# Mutating a minibinder against a Planifilum DUF4253 protein

A tryptophan on one of the target's strands is the landmark of this site, with acidic side chains on one side and a loop carrying methionine, phenylalanine and histidine on the other. The target is a DUF4253 domain-containing protein from Planifilum, possibly a single domain of it, and the binder is a 63-residue helical miniprotein.

Target sequence: MAMNFQEVCRELEKCAGKPLEPIILDEAEIFCFFLKGPYRHRFTPGDTGARKALLDWDRAEAFVERVKKQAEPDVHIFYMEGFESGVEVAVGQSDSKYDILCWAKTDGSNYDIYTYDLICELKKIEEKYGELKILQATYDSLELGLSRLPEDYSEFIYDLCGFCPDLRAQMFHEEEDLIDYIRENRSVPLWWD

Starting binder: MSKMPWPADWMAESLLKMYESARRNGDRARMEEVRRKLRKFLPRFRNVLSPDYIRRVEEVINS

Modelled complex:
Amino acid sequence: MAMNFQEVCRELEKCAGKPLEPIILDEAEIFCFFLKGPYRHRFTPGDTGARKALLDWDRAEAFVERVKKQAEPDVHIFYMEGFESGVEVAVGQSDSKYDILCWAKTDGSNYDIYTYDLICELKKIEEKYGELKILQATYDSLELGLSRLPEDYSEFIYDLCGFCPDLRAQMFHEEEDLIDYIRENRSVPLWWD
Amino acid sequence: MSKMPWPADWMAESLLKMYESARRNGDRARMEEVRRKLRKFLPRFRNVLSPDYIRRVEEVINS
Repeated sequence: MAMNFQEVCRELEKCAGKPLEPIILDEAEIFCFFLKGPYRHRFTPGDTGARKALLDWDRAEAFVERVKKQAEPDVHIFYMEGFESGVEVAVGQSDSKYDILCWAKTDGSNYDIYTYDLICELKKIEEKYGELKILQATYDSLELGLSRLPEDYSEFIYDLCGFCPDLRAQMFHEEEDLIDYIRENRSVPLWWD
Repeated sequence: MSKMPWPADWMAESLLKMYESARRNGDRARMEEVRRKLRKFLPRFRNVLSPDYIRRVEEVINS
């Protein structure tokens, strides 16, 4: 029987050795997600119900690997901000994996790209390349897991640069370096500097 | 951190390669462009970079 949201939270709390931190959204944050999008009406200010804890890197990886396979489909487990001592592991319950970007407050505001814009662009990429798993989300970055490796990496990278302008030109010396990253990690890093 | 999706060391290595290539080619404009990128990169990812990469990036920024 799969683990429900409360069971996953209890397991995370055991690993952390202390109570989980609530993920809170205020009215201004919700407004900024959705300057014109429907996601503004999806959230109310306050406690989202999502929870997080800082774990050392090894514990975080072990927890995610163990629990992700056992969790119910509407329980989303992902990484958030990294620190010298470890990484935040977060858990939320939702019928939409895209709520991860709201819980993490992810946007590319330096490029006038808001959270709803990111959700829309992610859906477009998924239509062409298959489902992308949101492995990690911070206020300005994403790590997206690939369900399958692309047949044409140059085309994939080009399409991603359409919504993350800094991907190739800012972070990687050669396109081949990014391709190597994608092959080895089965994921792609996005950062809106 | 084998499967961690946030390998800042990978990005640092690539940016340092970019600088070294520009230096080998005598491309001063690109060298300065890479220094500018590293000045934005380092403060954002310092907490998740290995000490060797911090030192190497700082050397380029201050060169």

All structures and binding outcomes here came from computation, and none was measured. Each mutant was made from the best binder so far, called the parent, and compared with it.

## 1. K37I

K37I was predicted to boost binding. Lys37, in the binder's second helix, had hydrogen-bonded to the backbone of the target's Ala169, whereas isoleucine rested against the neighbouring Gln170. Elsewhere, binder Trp10 gained contact with target Phe172, and binder Met4 lost contact with target Val87. A compact nonpolar group may have suited this spot better than a flexible, charged one that is costly to strip of water. This mutant became the parent.

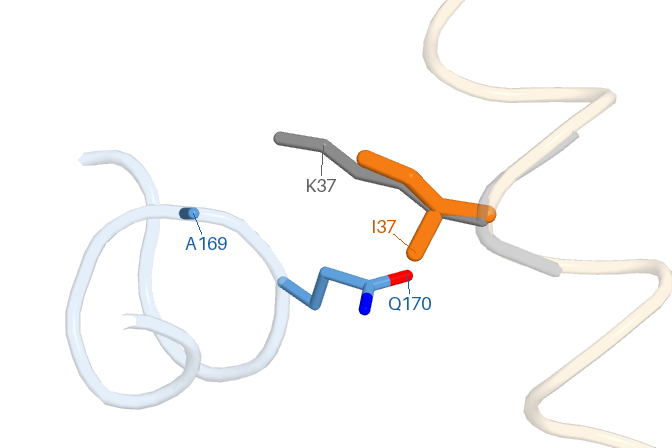
K37I beside the target's Ala169 and Gln170, with the old side chain in gray, the new one in orange and target residues in blue. Throughout, dashed lines are the polar contacts of just the one model drawn; a bond that most other predictions lack is treated as absent in the text.

## 2. F41D

With F41D, predicted affinity decreased sharply, and the binder could no longer be placed reliably. Phe41, in the second helix, had only grazed the target's Trp191, so lost contact alone hardly explained it. The ring may have supported the binder's own fold, and aspartate would also have brought negative charge near the target's Asp193.

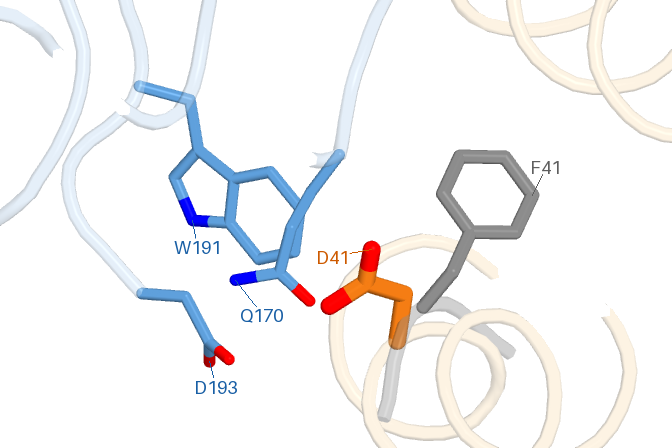
F41D overlaid on the parent's pose, with the target's Gln170, Trp191 and Asp193.

## 3. W10Y + S14D

W10Y + S14D was predicted to be severely damaging and gave no dependable binding mode. In the binder's first helix, Trp10 had lain against the target's Phe172, Asp180, Tyr181 and Glu184, while Ser14 hydrogen-bonded to its Asp177. Tyrosine would cover less of that surface, and aspartate would set one carboxylate against another. Either could have been responsible.

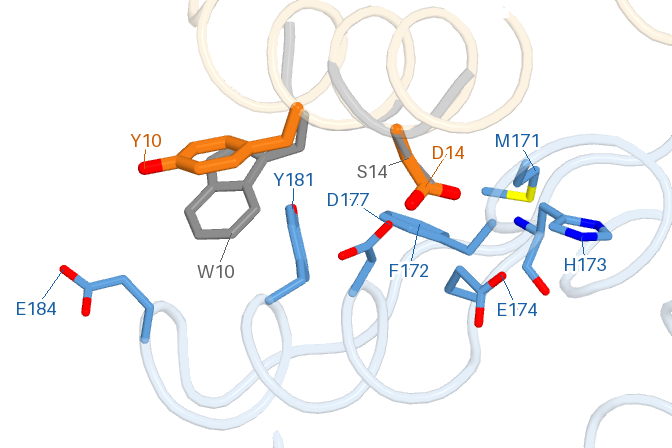
W10Y + S14D overlaid on the parent's pose, with target residues including Phe172, Asp177, Tyr181 and Glu184.

## 4. L15Q + K40D

The modelled interface deteriorated badly with L15Q + K40D, leaving the binder's position uncertain. Binder Leu15 had merely brushed the target's Gln170, but Lys40, in the second helix, had formed a salt bridge with the target's Asp193. Turning that attraction into repulsion seemed the likelier cause, although the glutamine was not tested separately.

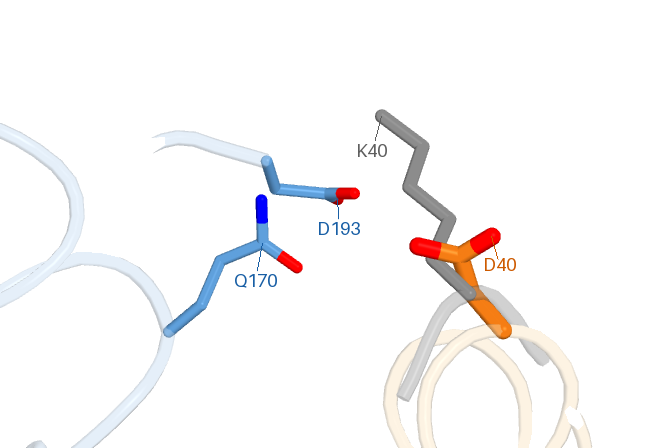
K40D with the target's Gln170 and Asp193.

## 5. F45T + V48I

F45T + V48I was expected to reduce affinity greatly, and no convincing complex emerged. Binder Phe45 had leaned on the target's Trp191, and Val48, in the loop after the second helix, sat against the target's Gly82. Threonine cannot replace an aromatic face and is a poor helix former. Isoleucine might also have crowded the close approach that a glycine allows.

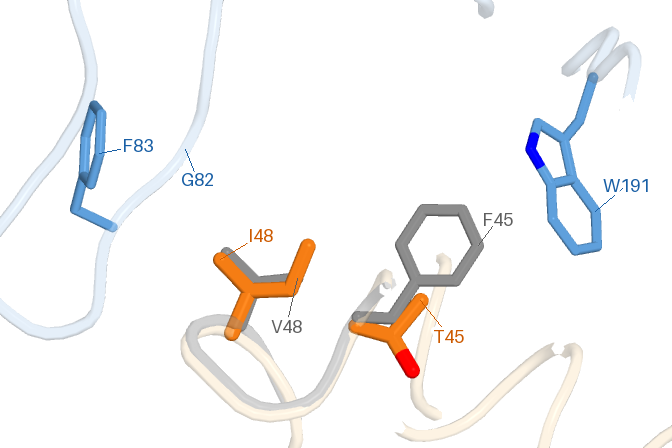
F45T + V48I overlaid on the parent's pose, with the target's Gly82, Phe83 and Trp191.

## 6. K17H

K17H was predicted to diminish binding drastically, with no trustworthy pose remaining. Lys17, in the binder's first helix, had made a salt bridge to the target's Asp177. Histidine is shorter and mostly uncharged at neutral pH, so it probably could not maintain the pairing. As a lone mutation, it gave direct evidence that this position mattered.

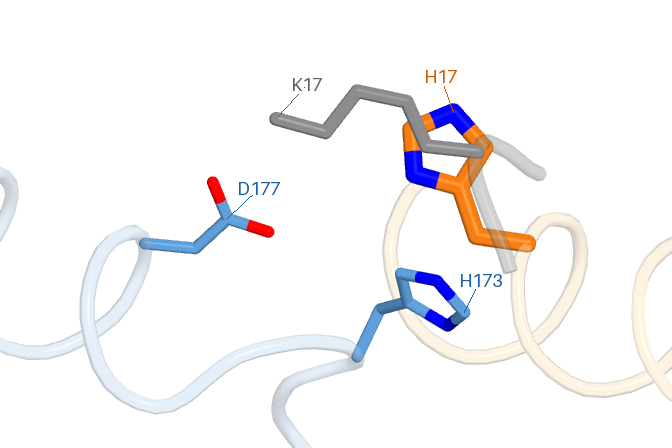
K17H with the target's His173 and Asp177.

## 7. M1I + R44A

Predicted affinity fell steeply for M1I + R44A, and the docking became unreliable. Binder Met1 had no consistent target contact. Arg44, in the second helix, had formed salt bridges with the target's Glu81 and Asp140, hydrogen-bonded to Thr138 and Tyr139, and lain against Trp191. Alanine can offer neither the charge nor the reach, making it the main suspect.

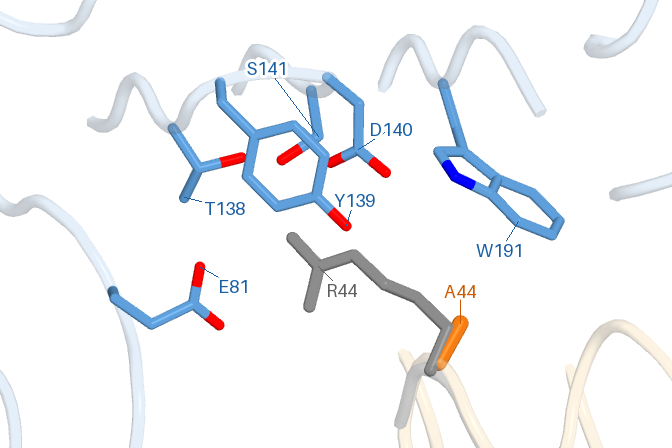
R44A overlaid on the parent's pose, with target residues including Glu81, Thr138, Asp140 and Trp191.

## 8. M4F + R44K

M4F + R44K was predicted to be highly damaging, and the binder found no well-defined position. Met4, in the binder's N-terminal loop, had only skimmed the target's Trp57. Lysine kept the charge at position 44 but lacked arginine's flat guanidinium group, which can donate hydrogen bonds in several directions. That could have broken the network with the target's Glu81, Thr138 and Asp140, though this pair alone could not clear the phenylalanine.

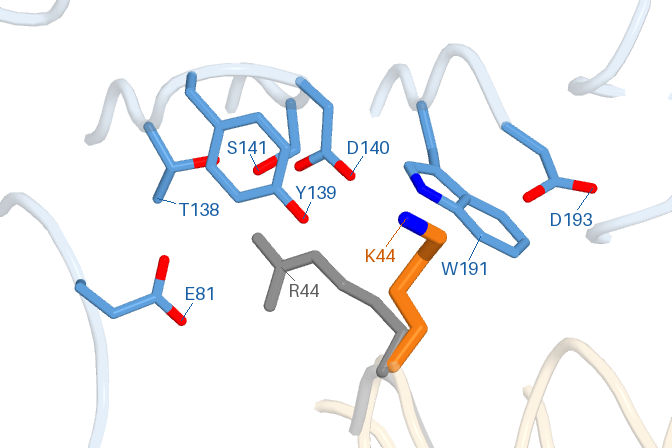
R44K overlaid on the parent's pose, with target residues including Glu81, Asp140, Trp191 and Asp193.

## 9. R30I + R44Q

R30I + R44Q was expected to reduce affinity severely, again without a credible pose. Arg30, in the binder's second helix, had no stable contact with the target. Glutamine at position 44 could hydrogen-bond but could not form salt bridges with the target's Glu81 and Asp140. Each Arg44 replacement had come with a second mutation, but their shared outcome suggested a need for arginine's charge and shape together.

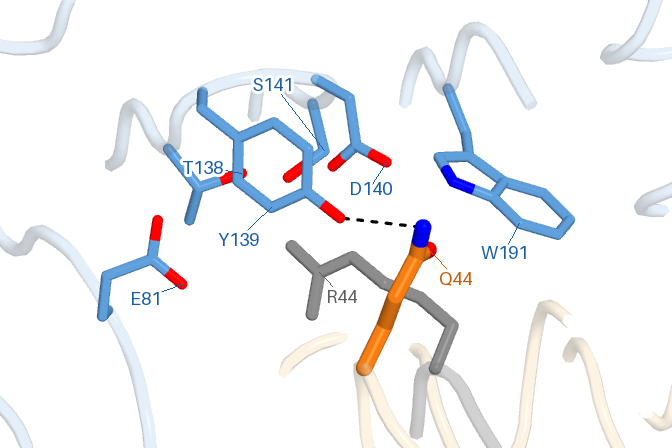
R44Q with target residues including Glu81, Tyr139, Asp140 and Trp191.

## 10. P5S + K40V

With P5S + K40V, the modelled interface deteriorated so far that the binding mode was unresolved. Binder Pro5 had touched the target's Trp57, and serine would make that loop more flexible and polar. Valine at position 40 removed the salt bridge to the target's Asp193. Together with the K40D mutant, this hinted that the positive charge was useful, though neither mutant isolated it.

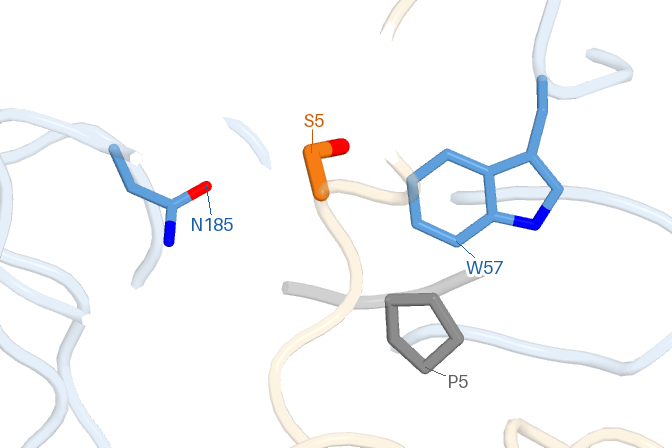
P5S overlaid on the parent's pose, with the target's Trp57 and Asn185.

## 11. M11S + S14M

M11S + S14M was predicted to diminish binding heavily and yielded no reliable arrangement. Binder Met11 had nestled against the target's Met171, Phe172 and Trp191, a hydrophobic patch that serine would leave poorly covered. Methionine at position 14 added bulk and removed the hydroxyl that bonded to the target's Asp177. As with S14D, a small neutral donor may have been missed, but the two mutations could not be disentangled.

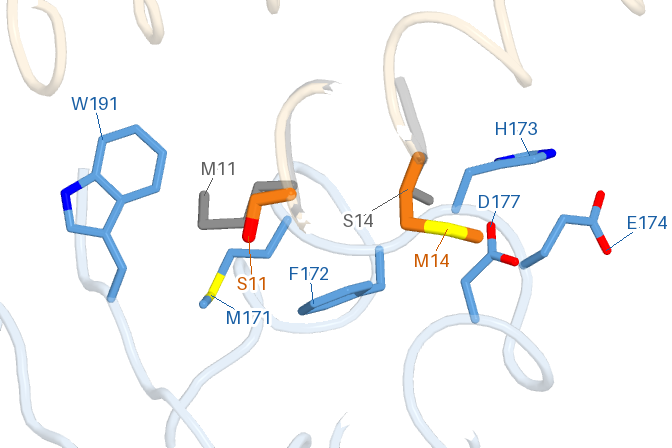
M11S + S14M overlaid on the parent's pose, with target residues including Met171, Phe172, Asp177 and Trp191.

## 12. L15R + M18Q

Predicted affinity increased with L15R + M18Q, both in the binder's first helix. Where leucine had scarcely reached the target's Gln170, Arg15 hydrogen-bonded to the backbone of Ala169 and Gln170 and lay against His173. Gln18 kept methionine's contact with that histidine. Binder Trp10 lost contact with target Phe172, and Lys40 sat less snugly against target Asp193.

Backbone carbonyls near a helix end are good partners for arginine, which offered a plausible explanation, though glutamine may have contributed. Both mutations were carried forward.

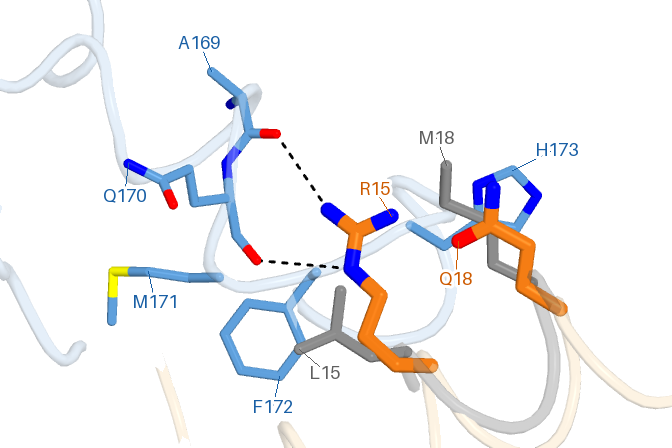
L15R + M18Q with the target's stretch from Ala169 to His173.

## 13. M4F + R30E

M4F + R30E was predicted to be advantageous and became the new parent. Binder residue 4 moved from the target's Tyr79 to its Asn185, while binder Pro5 shifted the opposite way. Glu30 made only glancing contact with the target's His173, and binder Asn47 lost a backbone hydrogen bond to target Glu84.

The rearranged loop may have fitted better, but the contacts did not clearly explain the gain or assign it to either mutation. Since phenylalanine was acceptable here, R44K looked more likely to have caused the loss in mutant 8, albeit on a different parent.

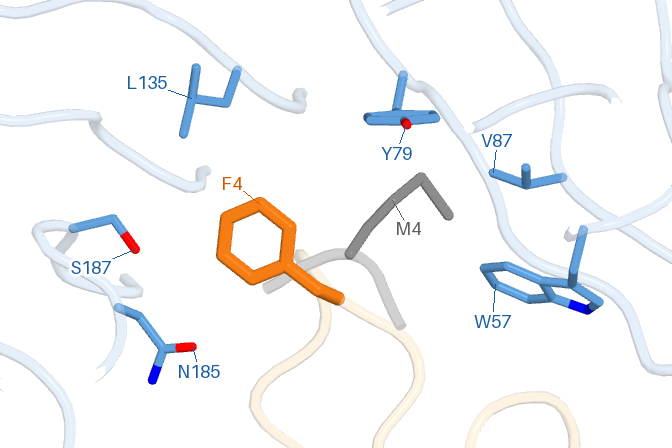
M4F with target residues including Trp57, Tyr79 and Asn185.

## 14. R15K

R15K was expected to reduce affinity. Lysine kept the hydrogen bond to the target's Gln170 backbone but lay against Gln170 and Met171 instead of His173. Binder Ile37, Lys40 and Arg44 each gained contact, yet the mutant still fell behind. Arginine's flat end probably suited the histidine ring better, suggesting that charge alone was not enough at this position.

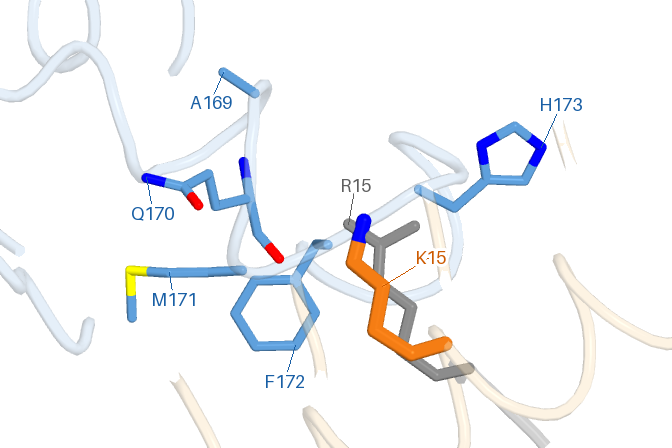
R15K with target residues including Gln170, Met171 and His173.

## 15. K3W + F45M

K3W + F45M was predicted to diminish binding substantially. Binder Lys3 had rested on the target's Trp57, whereas tryptophan only brushed its Tyr79. Met45 still touched the target's Trp191, but neighbouring binder Arg44 lost its bonds to Glu81 and Thr138 and gained a salt bridge to Asp193. Binder Trp6 also lost contact with Glu81.

Phe45 may have helped to position the arginine, which would fit the earlier F45T mutant too. The tryptophan could equally have disturbed the N-terminal loop.

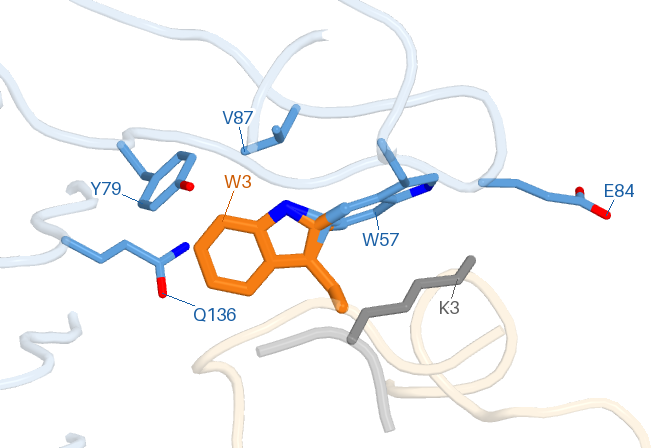
K3W with target residues including Trp57 and Tyr79.

## 16. Q18R

Predicted affinity decreased markedly with Q18R. In this parent, binder Gln18 both touched and hydrogen-bonded to the target's His173. Arginine kept the contact but lost the bond, and a new contact between binder Phe4 and target Tyr79 did not compensate. Since methionine had also been workable here, the problem may have included excess length or positive charge beside the binder's Arg15.

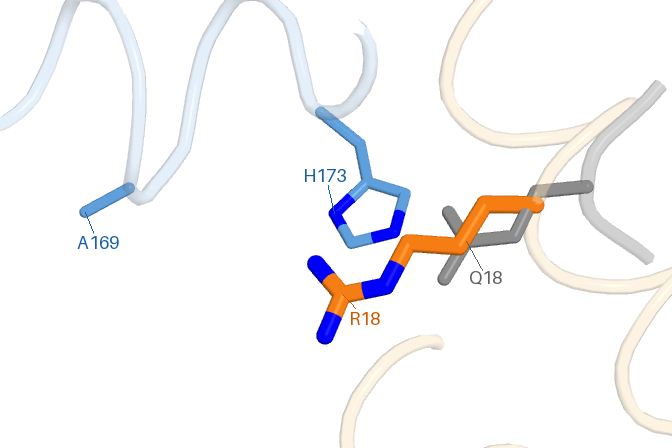
Q18R with the target's Ala169 and His173.

## 17. V34A

V34A was predicted to be tolerated, with essentially no change in binding. Neither side chain at this second-helix position consistently touched the target, which probably explained the indifference. Binder Phe4 gained contact with target Tyr79, while Arg44 gained a hydrogen bond to target Tyr139 and fitted less closely against Asp140. With no clear benefit, the parent was retained.

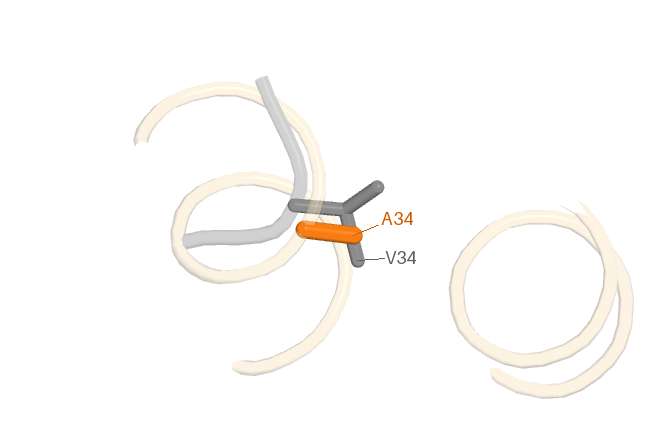
V34A, with no target residue near enough to be drawn.

## 18. W6M + Y53T

The modelled interface deteriorated with W6M + Y53T. Binder Trp6 had spanned the target's Trp57, Met80, Glu81, Gly82 and Gln136, whereas methionine only grazed Tyr181 and Asn185. Binder Phe4 picked up target Tyr79 and Gln136, while Pro5 lost Tyr79. Position 53, in the third helix, had no consistent target contact before or after. Losing the broad indole was the likelier cause, although threonine could have weakened the binder's fold.

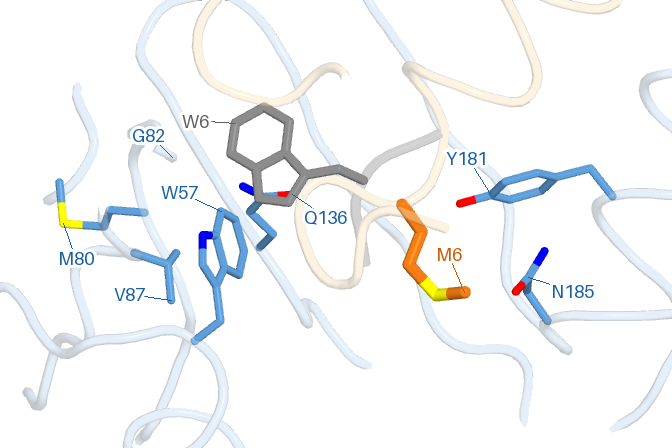
W6M with target residues including Trp57, Met80, Gly82, Gln136 and Tyr181.

## The resulting binder

The best design was mutant 13, carrying M4F + L15R + M18Q + R30E + K37I. Its interface was modelled with confidence, and it was predicted to bind far better than the starting binder.

Final binder: MSKFPWPADWMAESRLKQYESARRNGDRAEMEEVRRILRKFLPRFRNVLSPDYIRRVEEVINS

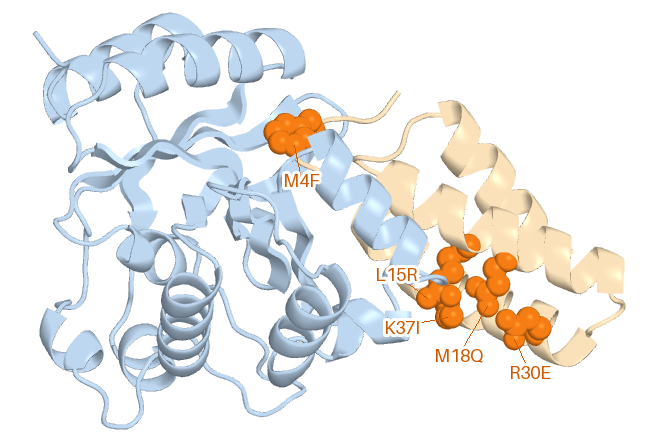
The final complex, with the target in pale blue, the binder in pale orange and side chains that differ from the start as orange spheres.

## What this target wants

The predictions favored positive charges facing the target's carboxylates: binder Arg44 at Glu81 and Asp140, Lys17 at Asp177, and probably Lys40 at Asp193. Around the target's Gln170 and His173, they favored arginine over lysine at binder position 15 and glutamine over arginine at 18. Small, neutral Ser14 suited the close approach to target Asp177.

The favored nonpolar surface came from binder Met11 and Phe45 against target Trp191, Trp10 against Tyr181, and Trp6 against Trp57 and the nearby strands, though these preferences rested on paired mutations. Single mutations supported phenylalanine over aspartate at 41 and isoleucine over lysine at 37, even though Ile37's target contact did not persist in the final model.

The predictions argued against placing acidic residues near the target's aspartates, shrinking the large hydrophobic side chains at the interface, and treating lysine, histidine and arginine as interchangeable.